The target is a bacterial phosphotyrosine protein phosphatase I domain-containing protein.

Target sequence: MPAPSASRVVFLCTGNICRSPLAEALARQKLGATGLSFSSAGLEAPAGHPASRSSVEYALAKGAELAEHASQPVTAGLLADTAWVIGMTRSHAAIFRSRWGRVYDGAIGVLGLPGVDLAGRTHTPDDTVEVDDPYGRDRDAYFACGDQIDHLLARWADTFTALSRASRDAAQGESG

Starting nanobody, numbered sequentially along the chain: EVQLVESGGGLVQAGGSLRLSCVASGITFGDSLRAWYRQPPGNERDWVATIEEDQTEYADSVKGRFTVSRDNAKNTLYLQMNSLEPEDTATYYCWDFRGFIWGQGTLVTVSS

Here is the predicted structure of the unmutated complex.
């Protein structure tokens, strides 16, 4: 289990350039009132790379800030205060668990399977909605990807609200 | 396996120019996203420039001085570096998004 006051949610894809940065920006916009910290990382990400131009354009059209994104790899420091790592696909979640499961105590999810903690599970449903990589496709493909992420994030609202409440209660040291 | 090999590094005086090349072997890149990074001595590797299709992006420190381009027929990514400054001294690396692979690097030294 993560630290009782853990309040970071990390969205995860491979490069931290196309999908997970957009999920971070949209989550910050939609769910910022929760007080949770939203971040993103990549399984193979170099540091410091901006988000894809089309993802930035989508975010801007939705009123979300993505122009200042800098990619980052997964690090122990990032994970230390992280309650949820959420992959864009089942493969992201599986690879993350394989590489980090021994040191990461938080929940592991897939964006298309809202609220379901995959830690300790041996199987993810075959019909789990996956956010496919828009890389190499046109602007309309990126915008469809963005709409998909936006819709899926709405279905996480109850989970993140509960997390926010639990994190605040733990940080104050009172029964809540 | 895919390999990226950088070349064109060397010693140059401040104000000078160099063109770096990154040749890919083992795949045909097409319009894939590719980037240049650099690692100054004793420091972390920093992003420099990216090309995806015909769109380019640059780190603020190199805008107006560096130009990234590619020649798909030769599977080659280029970095034209002009108005070089001592702060540009670094090992320059090519990176490919599709394969998530790095080249071995080419050293650029800019003397004052």
């Amino acid at each position: 289990m993560p630290a009782p006051s853990a309040s970071r949610v990390v969205f995860l894809c491979t490069g931290n350039i196309c999908r997970s940065p957009l999920a971070e920006a949209l989550a910050r916009q939609k769910l910022g009132a929760t007080g949770l910290s939203f971040s993103s990382a990549g399984l193979e990400a170099p540091a410091g790379h901006p988000a894809s131009r089309s993802s930035v354009e989508y975010a801007l059209a939705k009123g979300a800030e993505l122009a200042e994104h800098a990619s980052q790899p997964v690090t122990a420091g990032l994970l230390a205060d992280t309650a949820w790592v959420i992959g864009m696909t089942r493969s992201h979640a599986a690879i993350f668990r394989s590489r980090w499961g021994r040191v990461y105590d938080g929940a592991i999810g897939v964006l298309g399977l809202p609220g379901v903690d995959l830690a300790g599970r041996t199987h993810t449903p075959d019909d789990t909605v996956e956010v496919d990589d828009p890389y190499g496709r046109d602007r309309d493909a990126y915008f469809a990807c963005g709409d998909q992420i936006d819709h899926l994030l709405a279905r996480w609202a109850d989970t993140f609200t509960a997390l926010s409440r639990a994190s605040r209660d733990a940080a104050q040291g009172e029964s809540g | 396996e895919v390999q990226l090999v950088e070349s064109g590094g060397g010693l140059v005086q401040a104000g000078g120019s160099l063109r770096l090349s990154c040749v890919a072997s083992g795949i045909t890149f097409g319009d894939s996203l590719r980037a240049w990074y650099r690692q100054p001595p004793g420091n972390e590797r920093d992003w420099v420039a990216t090309i995806e299709e015909d769109q380019t992006e640059y780190a603020d420190s190199v805008k107006g001085r560096f130009t990234v381009s590619r020649d798909n027929a030769k599977n080659t990514l280029y970095l034209q570096m002009n108005s070089l400054e001592p702060e540009d001294t670094a090992t320059y690396y090519c990176w490919d998004f599709r394969g998530f692979i790095w080249g071995q690097g080419t050293l650029v030294t800019v003397s004052s």

All structures and outcomes here are computed predictions, and none was measured in a laboratory.

## Round 1: A35->S and F100->E

The nanobody's A35, in CDR1, grazed target H49, while F100, in CDR3, lay against the target's loop residues T14, G15 and E44. Mutating them to serine and glutamate gave a predicted loss, so the starting design remained the running best. The variant could not be placed reliably. A carboxylate near target E44 may have been repelled, but the two mutations were not tested separately.

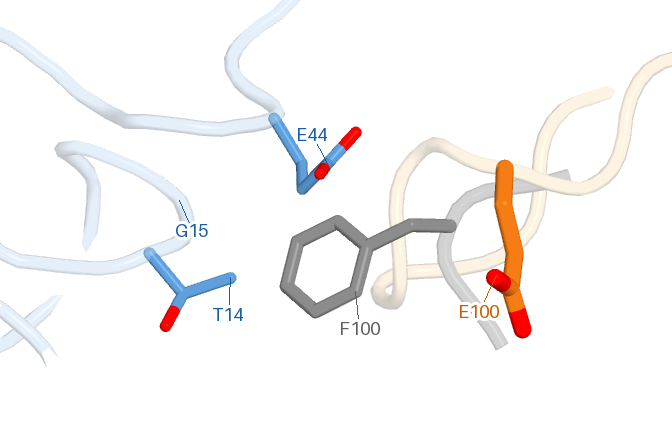
F100->E, laid onto the earlier design's pose, with the old side chain in gray, the new one in orange, and target T14, G15 and E44 in blue. Each close-up shows one of several predicted models, with close polar atoms joined by dashes; the description keeps to bonds found in a majority of the models.

## Round 2: A35->L

The same alanine, just within reach of target H49, became leucine. This variant ranked lower than the starting design. Its binding geometry was uncertain, though a lack of room for the larger side chain would be a reasonable explanation.

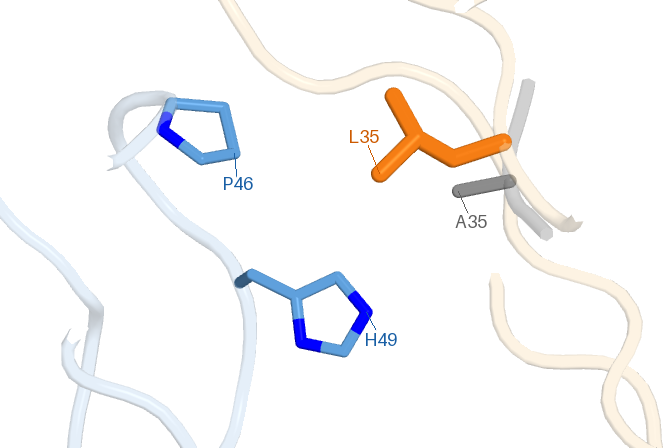
A35->L beside target P46 and H49.

## Round 3: D31->E and R98->Y

Binder D31 in CDR1 and R98 in CDR3 each brushed target Y135. Lengthening the acid and exchanging the arginine for tyrosine was predicted to impair binding, and neither mutation was kept. No dependable pose emerged, and such marginal original contacts did not explain the loss.

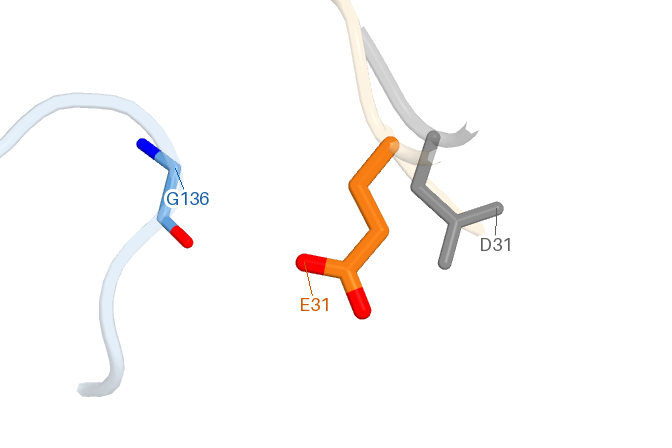
D31->E near target G136.

## Round 4: F97->W

In CDR3, F97 rested against target I17 and Y135. Tryptophan kept the position aromatic but enlarged the ring system. The predicted effect was negative, and phenylalanine stayed. The complex was too uncertain to assign new contacts, but the indole may have been too broad for a space that suited a phenyl ring.

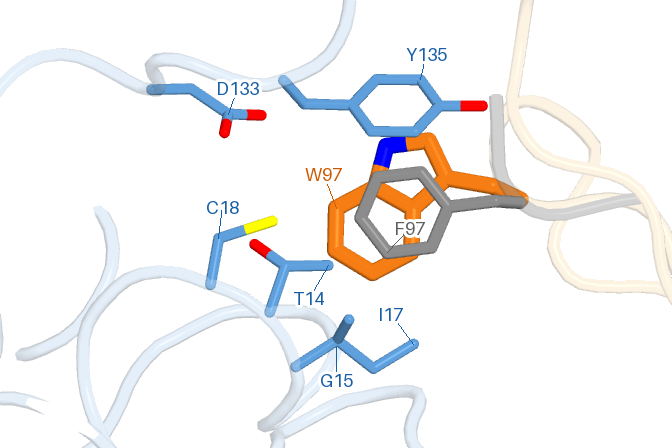
F97->W among target T14, G15, I17, C18, D133 and Y135.

## Round 5: S32->T and A35->L

Two CDR1 residues grew together: S32, at the fringe of target Y135, and A35, at the fringe of target H49. The pair was expected to reduce affinity and was dropped. There was no trustworthy pose to inspect. Since A35->L had already ranked lower alone, the result said little about threonine.

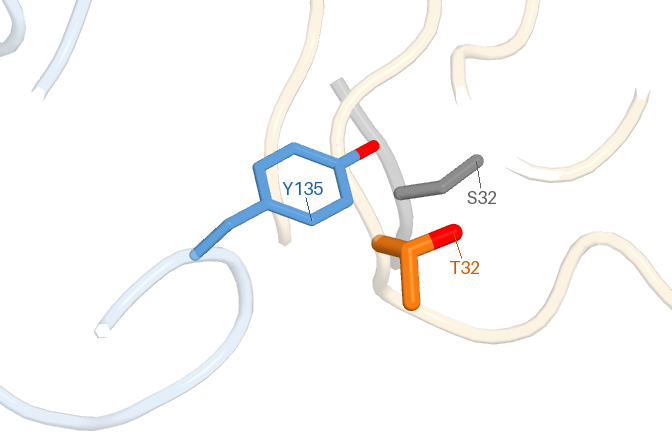
S32->T next to target Y135.

## Round 6: E52->K

This mutation reversed the charge of CDR2's E52, which leaned on target Y135. It brought a predicted loss, leaving the starting design in place. The lysine's contacts could not be established, although a positive charge may be unwelcome on a loop that sits close to target R53.

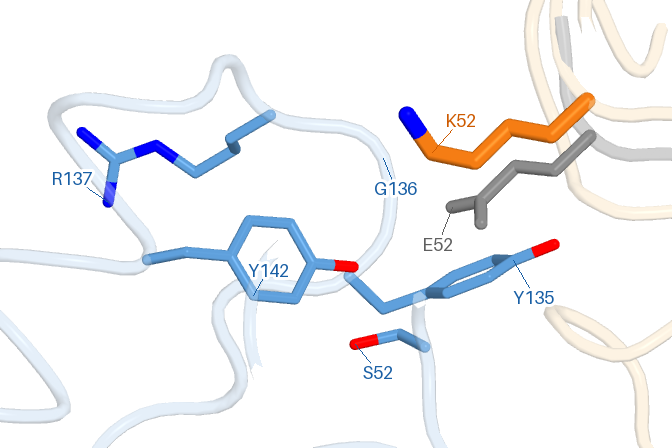
E52->K with target S52, Y135, G136, R137 and Y142.

## Round 7: Q55->F

Q55 in CDR2 lay against R53, on a target helix, and hydrogen-bonded to it. Phenylalanine replaced its amide with a nonpolar ring. The mutation was predicted to improve binding, and this variant became the running best.

F55 still contacted target R53, but that arginine lost its hydrogen bond to position 55, its backbone hydrogen bond with binder T56 and its salt bridge with binder E57. In exchange, E57 settled against target P50, and binder F97 reached target C18. An aromatic face pairs well with arginine, and that pairing, together with the added packing, probably outweighed polar bonds that must compete with water.

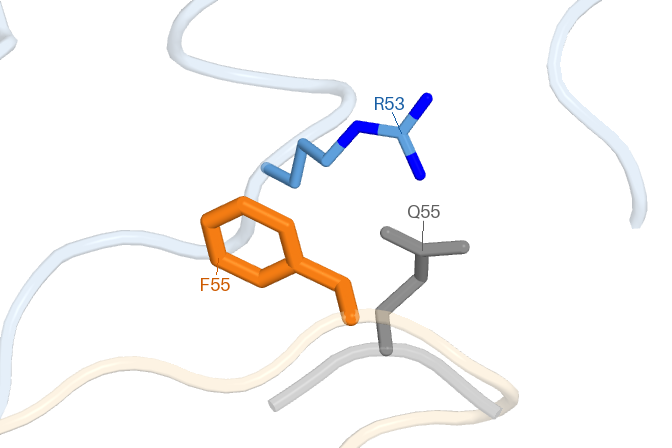
Q55->F beside target R53.

## Round 8: E52->F and W95->L

In the new running best, binder E52 only skimmed target S52, R53, Y135 and Y142, whereas W95 in CDR3 sat against target I17 and P46. Substituting phenylalanine and leucine produced a large predicted loss, and both were discarded. The variant had no well-defined pose. Leucine may have failed to span the hydrophobic surface that the indole covered, though the ring at position 52 could also have been responsible.

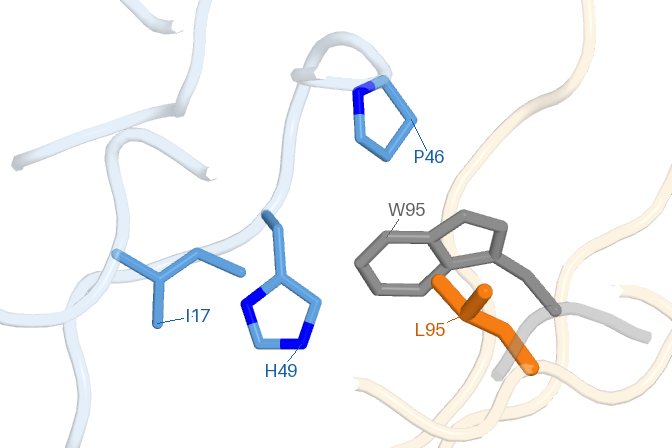
W95->L with target I17, P46 and H49.

## Round 9: L33->I and E57->Q

L33 in CDR1 contacted target H49 and Y135 and made a backbone hydrogen bond to the latter, while E57 in CDR2 rested on target P50. One became its isomer, isoleucine, and the other its neutral counterpart, glutamine. The result was a large predicted gain, and both joined F55 in the running best.

I33 kept the hydrogen bond and packing with target Y135 but no longer lay against H49, and Q57 stayed on target P50. These contacts did not account for so large an effect. Beta branching might have steadied CDR1, or removing a charge might have made packing against proline less costly, but neither mutation was tried alone.

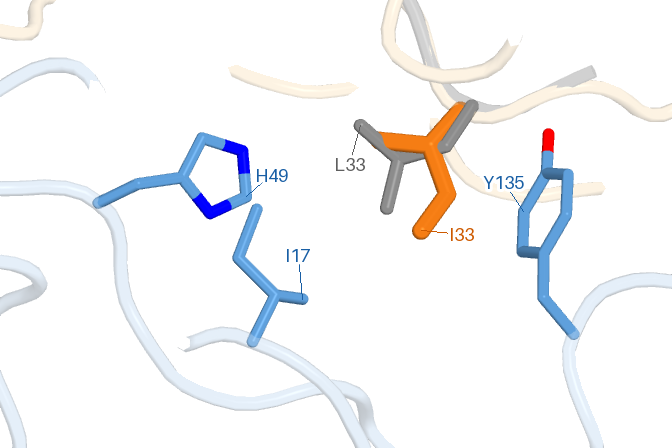
L33->I with target I17, H49 and Y135.

## Round 10: F55->L and F97->S

Two binder rings were replaced: F55, against target R53, and F97, against target I17, C18 and Y135. The variant ranked far lower than the running best, which kept both phenylalanines. Its placement on the target was unreliable. Serine presumably left a hydrophobic patch uncovered, and leucine offered the arginine no aromatic face, but their shares of the loss were unknown.

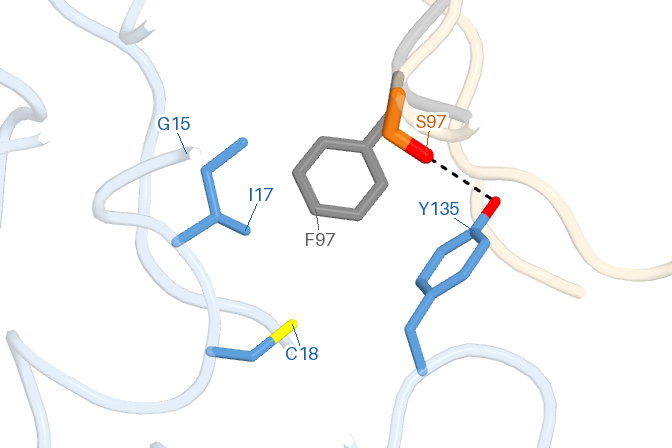
F97->S among target G15, I17, C18 and Y135.

## Round 11: R98->L and F100->R

In CDR3, R98 made only glancing contact with target Y135, and F100 covered target T14, G15 and E44. These mutations in effect moved the positive charge from position 98 to 100. They were expected to reduce affinity and were not carried forward.

L98 now pressed against target Y135, while R100 retained only target T14. The arginine formed no salt bridge with target E44, so opposite charges nearby did not guarantee a pairing. Losing the ring's coverage was a plausible cost, though L98 may have contributed.

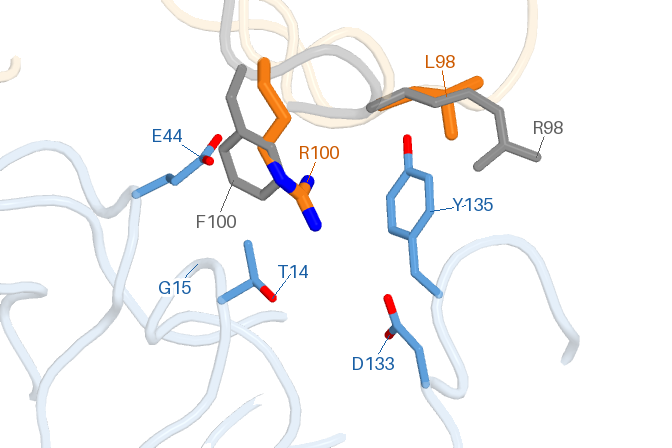
F100->R and R98->L with target T14, G15, E44, D133 and Y135.

## Round 12: F100->L

Here binder F100 alone was changed, putting an aliphatic side chain where the ring had met target T14, G15 and E44. The predicted effect was negative, so F100 remained. Leucine reached only E44. Hydrophobicity alone was apparently insufficient, perhaps because a flat ring lies better across the backbone exposed at target G15.

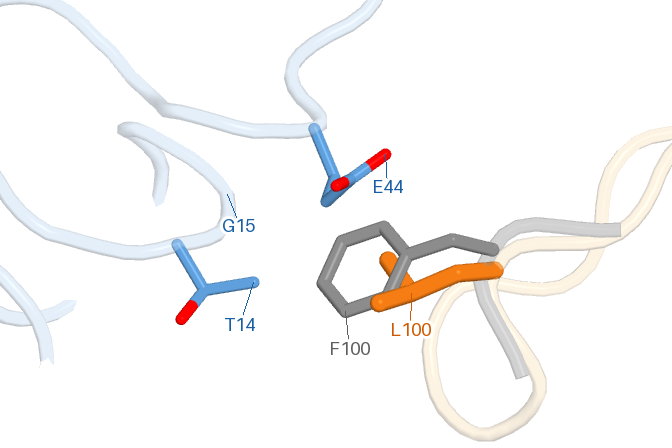
F100->L with target T14, G15 and E44.

## Round 13: R98->F

Binder R98, still at the edge of target Y135, became phenylalanine. This was predicted to impair binding, and the running best was unchanged. The new ring did sit against Y135, so closer contact did not mean a better design. A bulky hydrophobic group here may have disturbed how binder I33 and F97 met the same tyrosine, which would also fit the earlier variants carrying Y98 and L98.

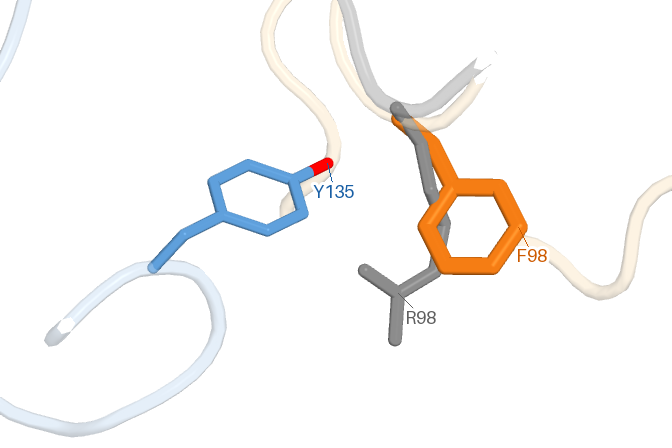
R98->F beside target Y135.

## Round 14: S32->V and E52->D

By this stage, binder S32 hydrogen-bonded to target Y135, and binder E52 to the backbone of target R53. Valine removed the hydroxyl, and aspartate shortened the acid by one carbon. A large predicted loss followed, and the pair was set aside.

V32 merely grazed target Y135, D52 had no consistent partner, and binder W95 lost a contact with target H49. Aspartate was probably too short to reach the target backbone, although the branched valine could also have fitted poorly.

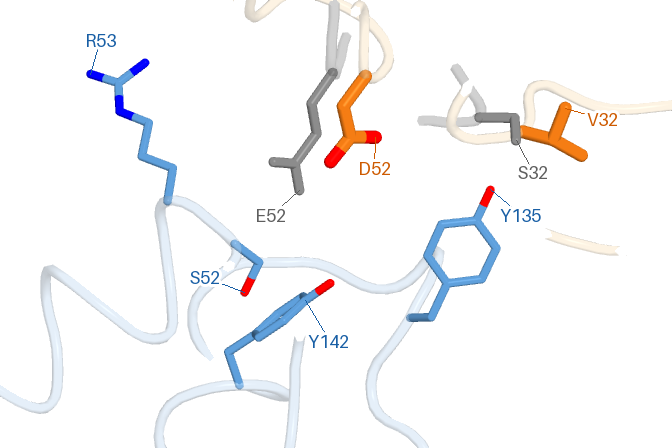
E52->D and S32->V with target S52, R53, Y135 and Y142.

## Round 15: S32->G and R98->G

Glycine replaced both binder S32, with its hydrogen bond to target Y135, and binder R98, which brushed the same tyrosine. The pair was expected to enhance affinity and was carried into the running best.

Both glycines made only faint contact with Y135, so the serine's hydrogen bond was dispensable in this combination. No new contact explained the gain. Less crowding or greater backbone freedom may have let CDR1 and CDR3 settle around the tyrosine, though neither glycine could be credited individually.

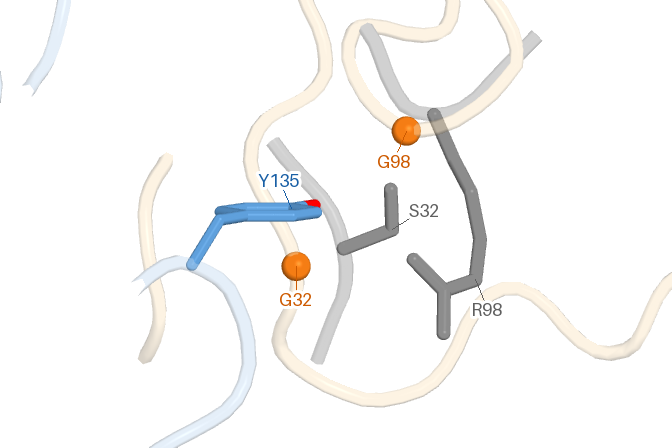
S32->G and R98->G around target Y135.

## Round 16: Q57->G

This mutation removed the CDR2 side chain that lay on target P50. Predicted binding was essentially unchanged, and the running best kept Q57. Glycine made no persistent contact, suggesting that the glutamine's packing mattered little. In hindsight, round 9 probably owed more to I33 or to removing the charge than to the amide itself.

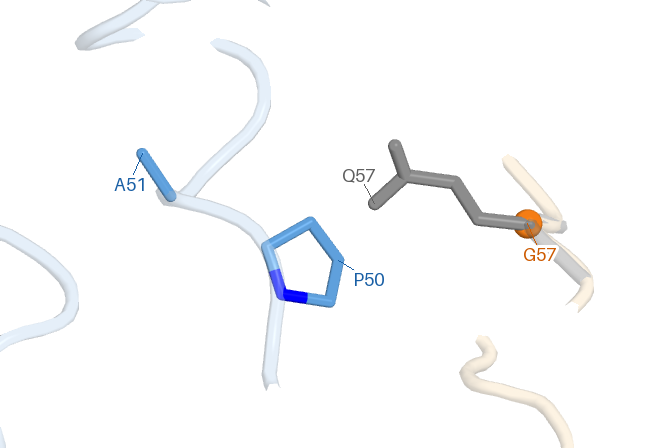
Q57->G near target P50 and A51.

## The final design and what the target favors

The best design came from round 15 and ranked far higher than the start. It carried S32->G, L33->I, Q55->F, E57->Q and R98->G, and its interface was predicted with confidence.

Final sequence: EVQLVESGGGLVQAGGSLRLSCVASGITFGDGIRAWYRQPPGNERDWVATIEEDFTQYADSVKGRFTVSRDNAKNTLYLQMNSLEPEDTATYYCWDFGGFIWGQGTLVTVSS

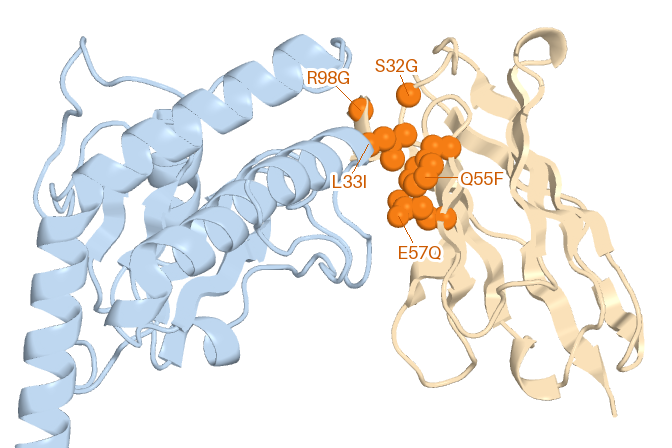
The whole final complex, with the target in pale blue, the binder in pale orange, and side chains that differ from the start as orange spheres.

The predictions favor an aromatic CDR3 spread over the target's loops: binder W95 on target I17, P46 and H49, binder F97 on target G15, I17, C18 and Y135, and binder F100 on target T14, G15 and E44. Shape appears to matter, since even F97->W and F100->L ranked lower. The binder's framework residues Y37, W47 and W102 cover the target stretch around P46 to P50, and binder T50 hydrogen-bonds to target H49, though these four were never varied.

In CDR2, the predictions favor a ring at 55 against target R53 and a glutamate at 52, long enough to reach that arginine's backbone. Position 57 accepts either glutamine or glycine. Around target Y135, the favored combination is binder I33, with its backbone hydrogen bond, and glycines at 32 and 98. The predictions argue against leucine at 35, a bulky hydrophobic group at 98, charge reversal at 52, and trading the interface rings for smaller or charged side chains.